# Substitutions in a minibinder against Aquimarina acylphosphatase

Target, an acylphosphatase from Aquimarina (possibly one domain of the protein): MTKHYNITVKGIVQGVWYRKNTLEKAKQLNINGFVMNMPNGDVYVEAEGTSKQLNDLLEWCATGPEFAQVDTVSFEESHMKSFTDFEIRH

Starting design, a 90-residue minibinder: SNEERARLARRIAERVIRLMPEIEPVIKNAFPDQGNLKGSIDKLKRLHRLVAEGNARLSRMGALTAEQRDAINEFLEAVIQAIQELRGLQ

Here is the predicted structure of the unmutated complex.
Amino acid sequence: MTKHYNITVKGIVQGVWYRKNTLEKAKQLNINGFVMNMPNGDVYVEAEGTSKQLNDLLEWCATGPEFAQVDTVSFEESHMKSFTDFEIRH
Amino acid sequence: SNEERARLARRIAERVIRLMPEIEPVIKNAFPDQGNLKGSIDKLKRLHRLVAEGNARLSRMGALTAEQRDAINEFLEAVIQAIQELRGLQ
């Protein structure tokens, strides 16, 4: 059963290749959705997958790539949008 | 050879300077003519951390235009790219 999470990542998370690495991780996990930078400095992710796939993504998000300093990761379950790939949105 | 590595490192430094010419003295200090690649990597990491922390703070305050935010993020990612290219020369 697939679910949809809206994920907010706060910290030093822009300018660190966070989006690029989220895309790579999502592809590894077979997760569809998107990732984008927010004007307030956050990174925002919408992700669709099984509970295991989504929990693995959340766990990765808390660490992020080498240059990131993640302060918090929060998420909320929402309605399926049935994404067919994972992309970086601008 | 050490001379070839030094030449490539100077080209990397020149690319970063083109994105933000105001920091030319800082970049040149990180890339001395006969510089140690590890020392250059360490100095670039410190530069990245300083600018990324400032960018995150200014973003949370709403103090940046979209253009300023994009330019700073592009610069920060170019610094990471430079670090990774220097790592490949070691």
């Amino acid at each position: 059963m697939t679910k949809h999470y809206n994920i907010t990542v706060k910290g030093i998370v822009q300018g660190v290749w966070y989006r690029k690495n989220t895309l790579e991780k999502a592809k590894q996990l077979n997760i569809n959705g998107f990732v984008m930078n927010m004007p307030n400095g956050d990174v925002y992710v919408e992700a669709e997958g099984t509970s295991k796939q989504l929990n693995d993504l959340l766990e990765w998000c808390a660490t992020g790539p080498e240059f990131a300093q993640v302060d918090t990761v929060s998420f909320e379950e929402s309605h399926m949008k049935s994404f067919t790939d994972f992309e970086i949105r601008h | 050879s050490n001379e070839e590595r030094a030449r490539l490192a100077r080209r990397i430094a020149e690319r970063v300077i083109r994105l933000m010419p105001e920091i030319e003295p800082v970049i040149k200090n990180a890339f001395p003519d006969q510089g140690n690649l590890k020392g250059s990597i360490d100095k670039l990491k410190r530069l990245h951390r300083l600018v990324a922390e400032g960018n995150a703070r200014l973003s949370r305050m709403g103090a940046l235009t979209a253009e300023q935010r994009d330019a700073i993020n592009e610069f920060l990612e170019a610094v990471i790219q430079a670090i990774q290219e220097l790592r490949g020369l070691q």

The site consisted mainly of target loops at Gln14 to Trp17, Pro39 to Asn40 and Glu66 to Phe67, bordered by Ile12, Arg19 and Gln69. The binder faced it with its second and third helices. All structures and outcomes here were computed by structure prediction, and none was measured.

## Lys45 to Gln, Asn73 to Asp, Ile80 to Thr

Lys45 to Gln, Asn73 to Asp and Ile80 to Thr together had a predicted consequence for complex formation: a large loss. No reliable binding arrangement emerged. Lys45 had only grazed the target, Asn73 had hydrogen-bonded to target Gln14 and Gly15, and Ile80 had rested against target Val16, Trp17 and Phe67. A small, polar threonine may suit that hydrophobic patch poorly, but its effect was not isolated.

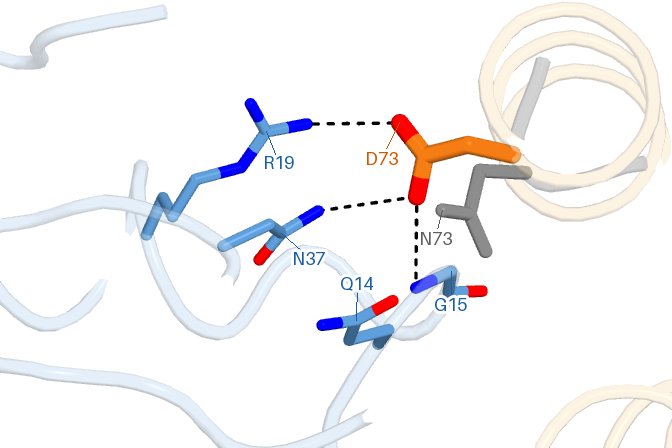
Asn73 to Asp near target Gln14, Gly15, Arg19 and Asn37, with the old side chain gray, the new one orange and target residues blue. In every panel, a dashed line is a polar contact in that particular model; some don't hold up in repeat predictions, and the text doesn't count them.

## Arg49 to Gly, Ser59 to Arg, Arg69 to Gln

With Arg49 to Gly, Ser59 to Arg and Arg69 to Gln, the binder was predicted to bind less readily than the starting design. Gly49 gave up the hydrogen bond to target Gln69, and the binder's new Gln69 only brushed target Pro39. Arg59 kept the contact with target Asn40 and added Gly41. The lost hydrogen bond, or glycine's tendency to loosen a helix, may have contributed.

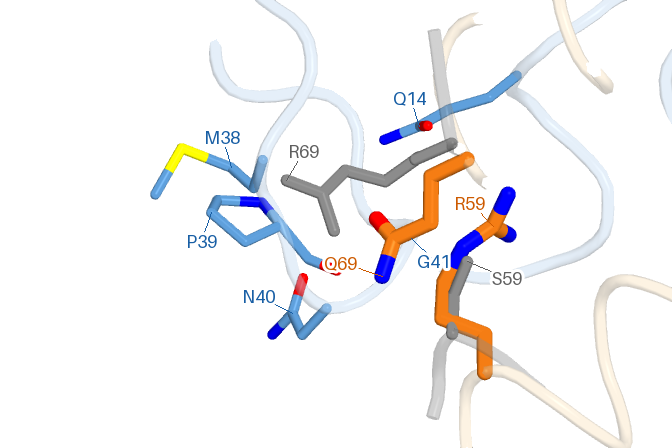
Ser59 to Arg and Arg69 to Gln near target Gln14, Pro39, Asn40 and Gly41.

## Ala56 to Asn

The prediction placed Ala56 to Asn about level with the starting design, which was retained. The longer side chain settled against target Ile12, which alanine had hardly reached, while binder Glu53 lost its own contact there. One contact apparently replaced another.

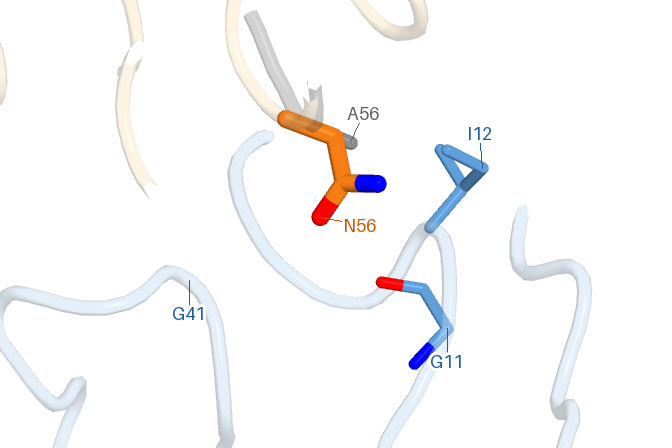
Ala56 to Asn near target Gly11, Ile12 and Gly41.

## Pro21 to Arg, Asn55 to Phe, Asn73 to Asp

The combination of Pro21 to Arg, Asn55 to Phe and Asn73 to Asp was a predicted gain for binding and became the best design so far. Position 21, in the first helix, made no lasting target contact as either residue. Phe55 laid its ring against target Gln14, where asparagine had made no consistent contact.

Asp73 let go of target Gln14 but kept the hydrogen bond to the Gly15 backbone, adding a salt bridge to Arg19 and a hydrogen bond to Asn37. Credit could not be divided among the substitutions, but Asp73 alone now seemed an unlikely cause of the first variant's loss.

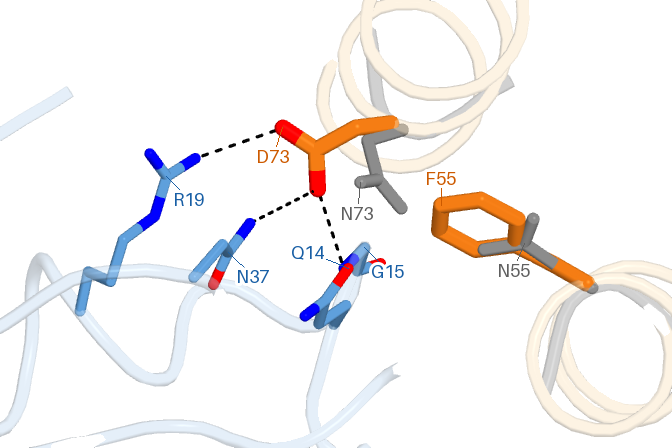
Asn73 to Asp and Asn55 to Phe near target Gln14, Gly15, Arg19 and Asn37.

## Arg69 to Gln

For predicted binding, Arg69 to Gln put the binder about on par with the best design so far, and it was not kept. Glutamine stayed against target Pro39 and hydrogen-bonded to its backbone, while binder Ser59 lost contact with target Asn40. This suggested that the second variant's loss owed more to position 49 or 59, although the background differed.

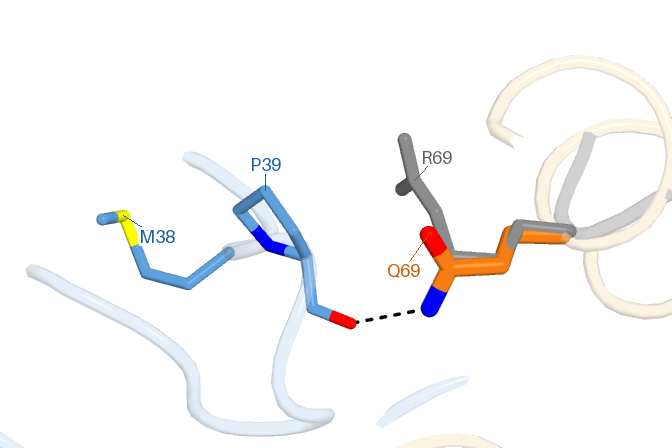
Arg69 to Gln near target Met38 and Pro39.

## Arg49 to Thr, Ala52 to Met, Leu76 to His

The computed effect of Arg49 to Thr, Ala52 to Met and Leu76 to His on complex formation was a large loss. The binder had no dependable placement. Arg49 had hydrogen-bonded to target Gln69, Ala52 had skimmed Ile12, and Leu76 had lain against Gly15. Glycine lets a partner approach the backbone closely, so a polar ring may have fitted badly there, though any of the substitutions could have been responsible.

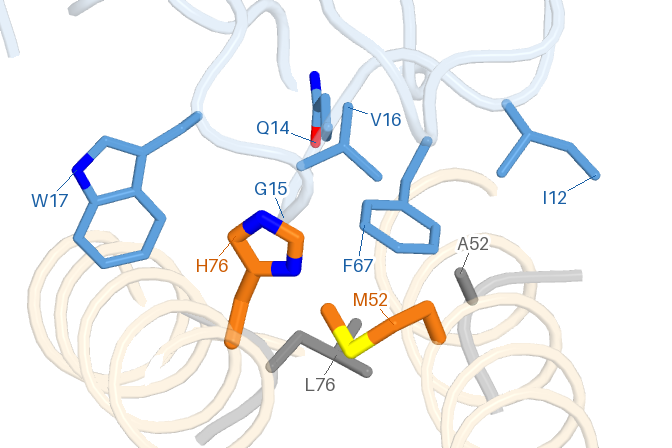
Leu76 to His and Ala52 to Met near target Ile12, Gly15, Val16 and Phe67.

## Glu53 to Pro

Carrying Glu53 to Pro, the binder was expected to bind less readily than the best design so far. Proline still touched target Ile12, but binder Ser59 lost target Asn40. Proline lacks the backbone hydrogen that a helix relies on, and it may have distorted the second helix.

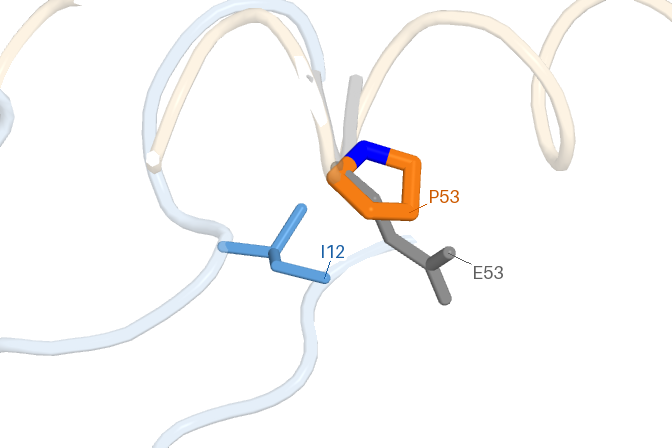
Glu53 to Pro beside target Ile12.

## Glu53 to Leu

Modelling placed Glu53 to Leu above the best design so far, and it was carried forward. The partner remained target Ile12, so the difference probably lay in the chemistry of the contact. Leucine offers a hydrophobic surface in place of a charge and, unlike proline, sits comfortably in a helix.

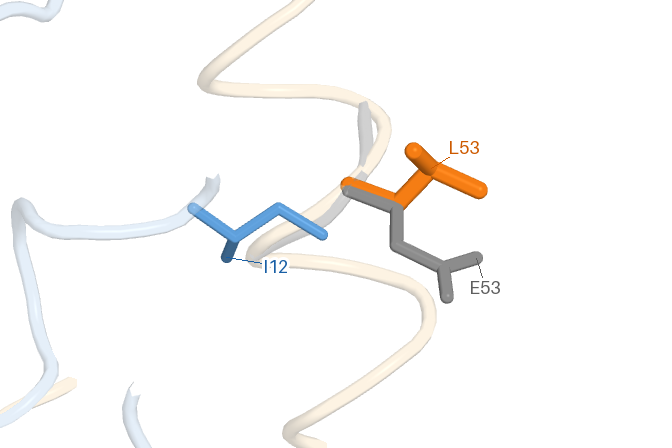
Glu53 to Leu beside target Ile12.

## Asp73 to Leu, Glu77 to Trp, Ile80 to Phe

Combining Asp73 to Leu, Glu77 to Trp and Ile80 to Phe was a large predicted loss for binding. Both acidic residues had formed salt bridges with target Arg19, and both bridges disappeared, along with their contacts to Gly15. Leu73 touched target Gln14, Trp77 kept only Trp17, and Phe80 kept Trp17 and Phe67 but lost Val16. New polar contacts from binder Lys45 and Arg69 did not compensate. Hydrophobic bulk seemed a poor exchange for charge pairing here.

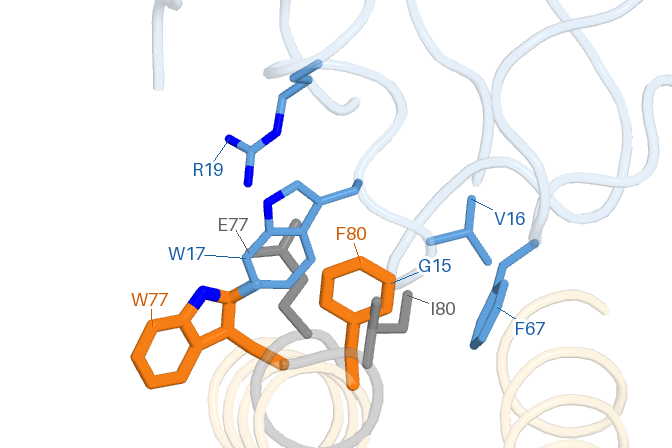
Ile80 to Phe and Glu77 to Trp near target Gly15, Val16, Trp17, Arg19 and Phe67.

## Lys45 to Tyr, Arg69 to Glu, Arg87 to Val

Lys45 to Tyr, Arg69 to Glu and Arg87 to Val left the binder's predicted binding far inferior to that of the best design so far. The model could not position it with confidence. Arg87 had formed a salt bridge with target Glu66, Lys45 had lain near that same acid, and Arg69 had rested on target Pro39. Removing the positive charges around Glu66 was a plausible but unseparated cause.

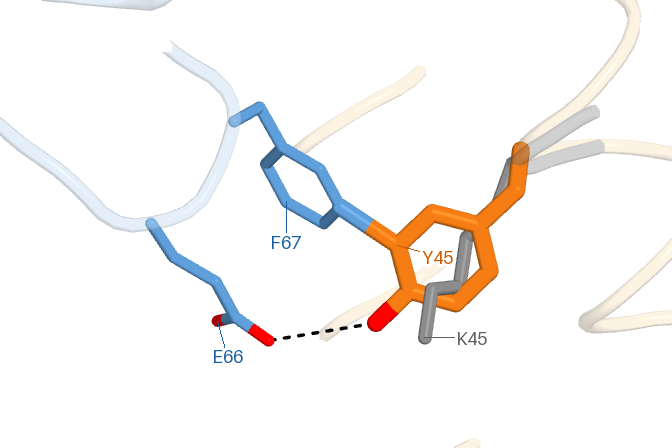
Lys45 to Tyr near target Glu66 and Phe67.

## His48 to Phe

For complex formation, His48 to Phe brought a large predicted loss. Phenylalanine kept the contact with target Phe67 and added Val16, but could not reproduce histidine's hydrogen bond to the Gly15 backbone. Binder Arg49 also lost its bond to target Gln69, and new bonds from binder Arg69 and Asp73 did not make up the difference. This lone substitution suggested that the ring's hydrogen bonding mattered more than extra hydrophobic surface.

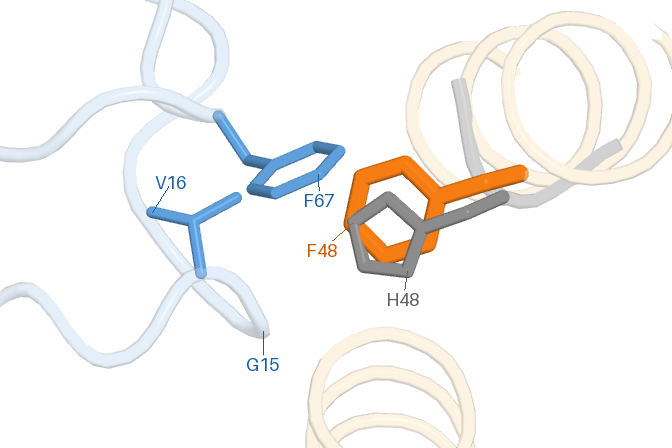
His48 to Phe near target Gly15, Val16 and Phe67.

## Arg69 to Phe

With Arg69 to Phe, the binder was modelled as binding less readily than the best design so far. The ring touched target Gln14 and Asn37 as well as Pro39, so the contacts alone did not explain the loss. Since glutamine had been tolerated, this largely polar edge may prefer a flexible, polar side chain.

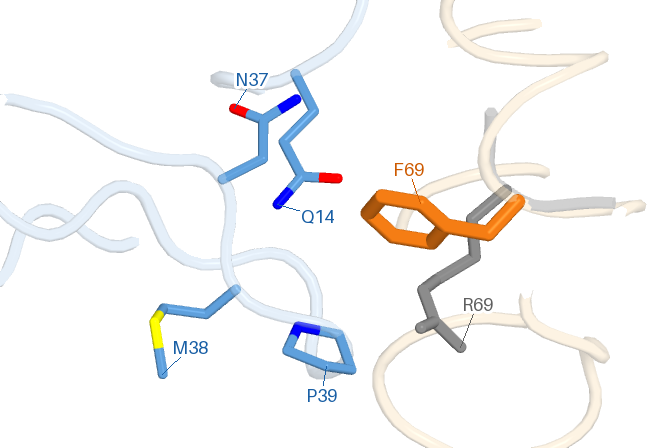
Arg69 to Phe near target Gln14, Asn37, Met38 and Pro39.

## Arg60 to Leu

The calculation put Arg60 to Leu roughly level with the best design so far, and it was not adopted. Arginine had grazed target Gly11 and Asn40, and leucine grazed only Asn40. The position was probably too peripheral to matter much.

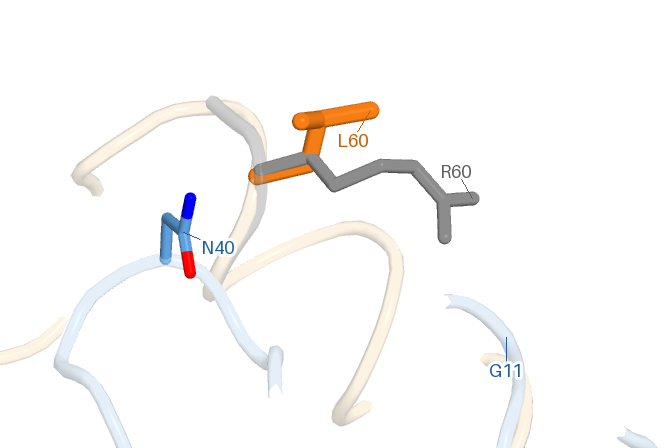
Arg60 to Leu near target Gly11 and Asn40.

## Gln84 to Glu

Gln84 to Glu was predicted to be about binding-neutral and was not kept. The similarly shaped glutamate stayed against target Trp17. It brought a like charge near target Glu66, and binder Arg49 lost its bond to target Gln69, yet neither change carried an evident cost.

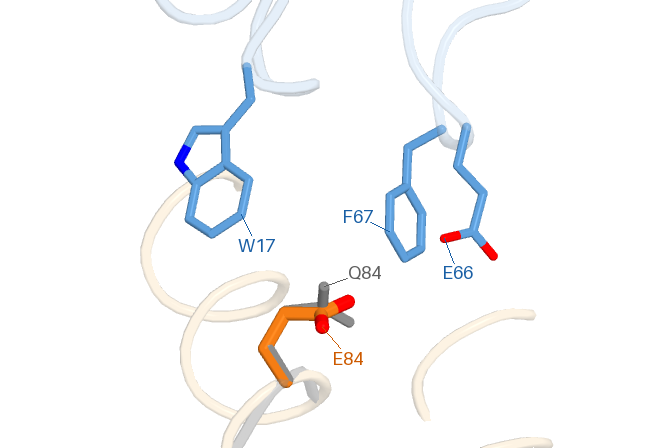
Gln84 to Glu near target Trp17, Glu66 and Phe67.

## Phe55 to Ile, Arg69 to Glu, Ile83 to Val

Phe55 to Ile, Arg69 to Glu and Ile83 to Val made expected binding far inferior to that of the best design so far. No trustworthy complex was obtained. The original residues had contacted target Gln14, Pro39 and Phe67, respectively, and the smaller side chains at 55 and 83 may have left gaps. Glu69 had now appeared in two heavily weakened variants, though never alone.

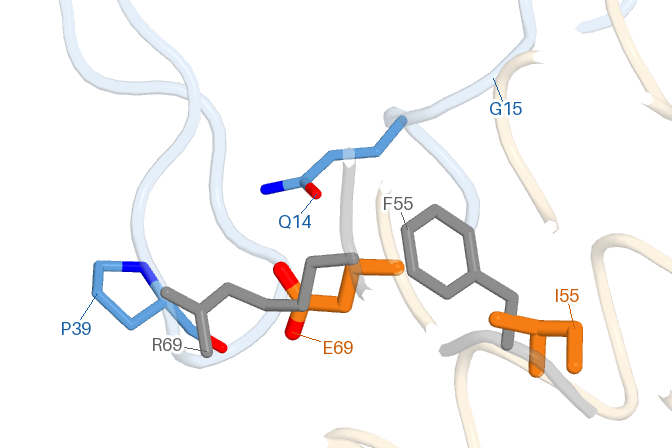
Arg69 to Glu and Phe55 to Ile near target Gln14, Gly15 and Pro39, with the variant overlaid on the earlier design's pose.

## Gln81 to Met

Gln81 to Met made essentially no difference to predicted complex formation and was not retained. Methionine lay against target Trp17 as glutamine had. The backbone of binder Glu77 gained a hydrogen bond to that tryptophan while binder Gln84 lost contact with it, perhaps an even trade.

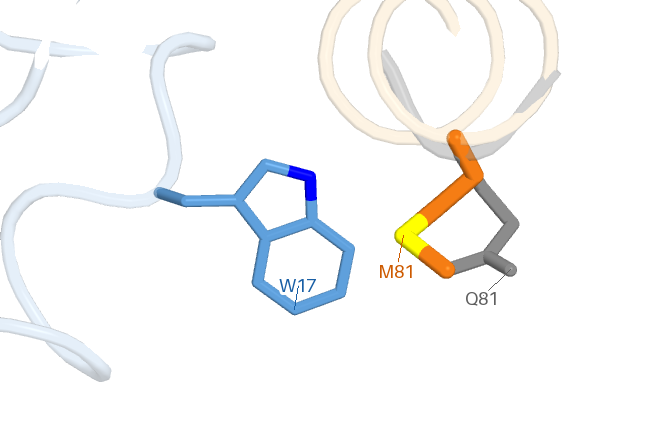
Gln81 to Met beside target Trp17.

## The final design

The best design overall carried Pro21 to Arg, Glu53 to Leu, Asn55 to Phe and Asn73 to Asp. Its predicted binding was far better than the starting design's, and its interface was modelled with confidence.

Final sequence: SNEERARLARRIAERVIRLMREIEPVIKNAFPDQGNLKGSIDKLKRLHRLVALGFARLSRMGALTAEQRDAIDEFLEAVIQAIQELRGLQ

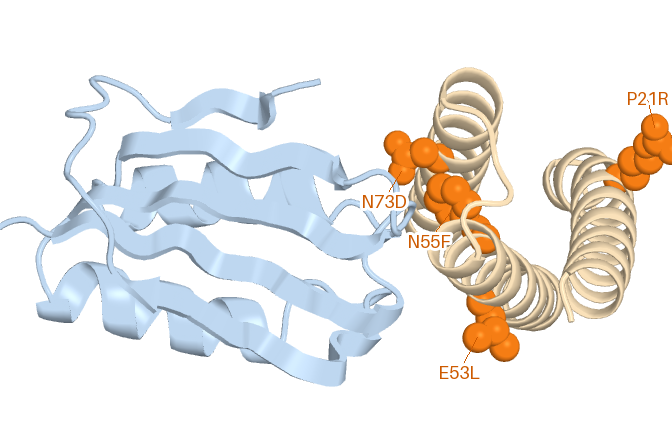
The whole final complex, with the target pale blue, the binder pale orange and side chains that differ from the start as orange spheres.

## What this target wants from a binder

The predictions favored hydrogen bonds to the target's Gly15 backbone from binder His48 and Asp73, with Asp73 and Glu77 pairing with target Arg19. Beside these, the favored design placed hydrophobic side chains: Leu53 on target Ile12, Phe55 on Gln14, Leu76 on Gly15, Ile80 on Val16, Trp17 and Phe67, and Ile83 on Phe67. At the edges, binder Arg87 paired with target Glu66, and Arg49 bonded to target Gln69.

The evidence was most direct for histidine at 48, a helix-compatible hydrophobic residue at 53, and arginine or glutamine at 69. The other preferences rested on modelled contacts and combined substitutions. Positions 56, 60, 81 and 84 tolerated the replacements tried.

The predictions disfavored phenylalanine at 48 or 69 and proline at 53. Less certainly, they argued against glutamate at 69, stripping the charges that face target Arg19 or Glu66, and changing the size or polarity of the residues at 76, 80 and 83.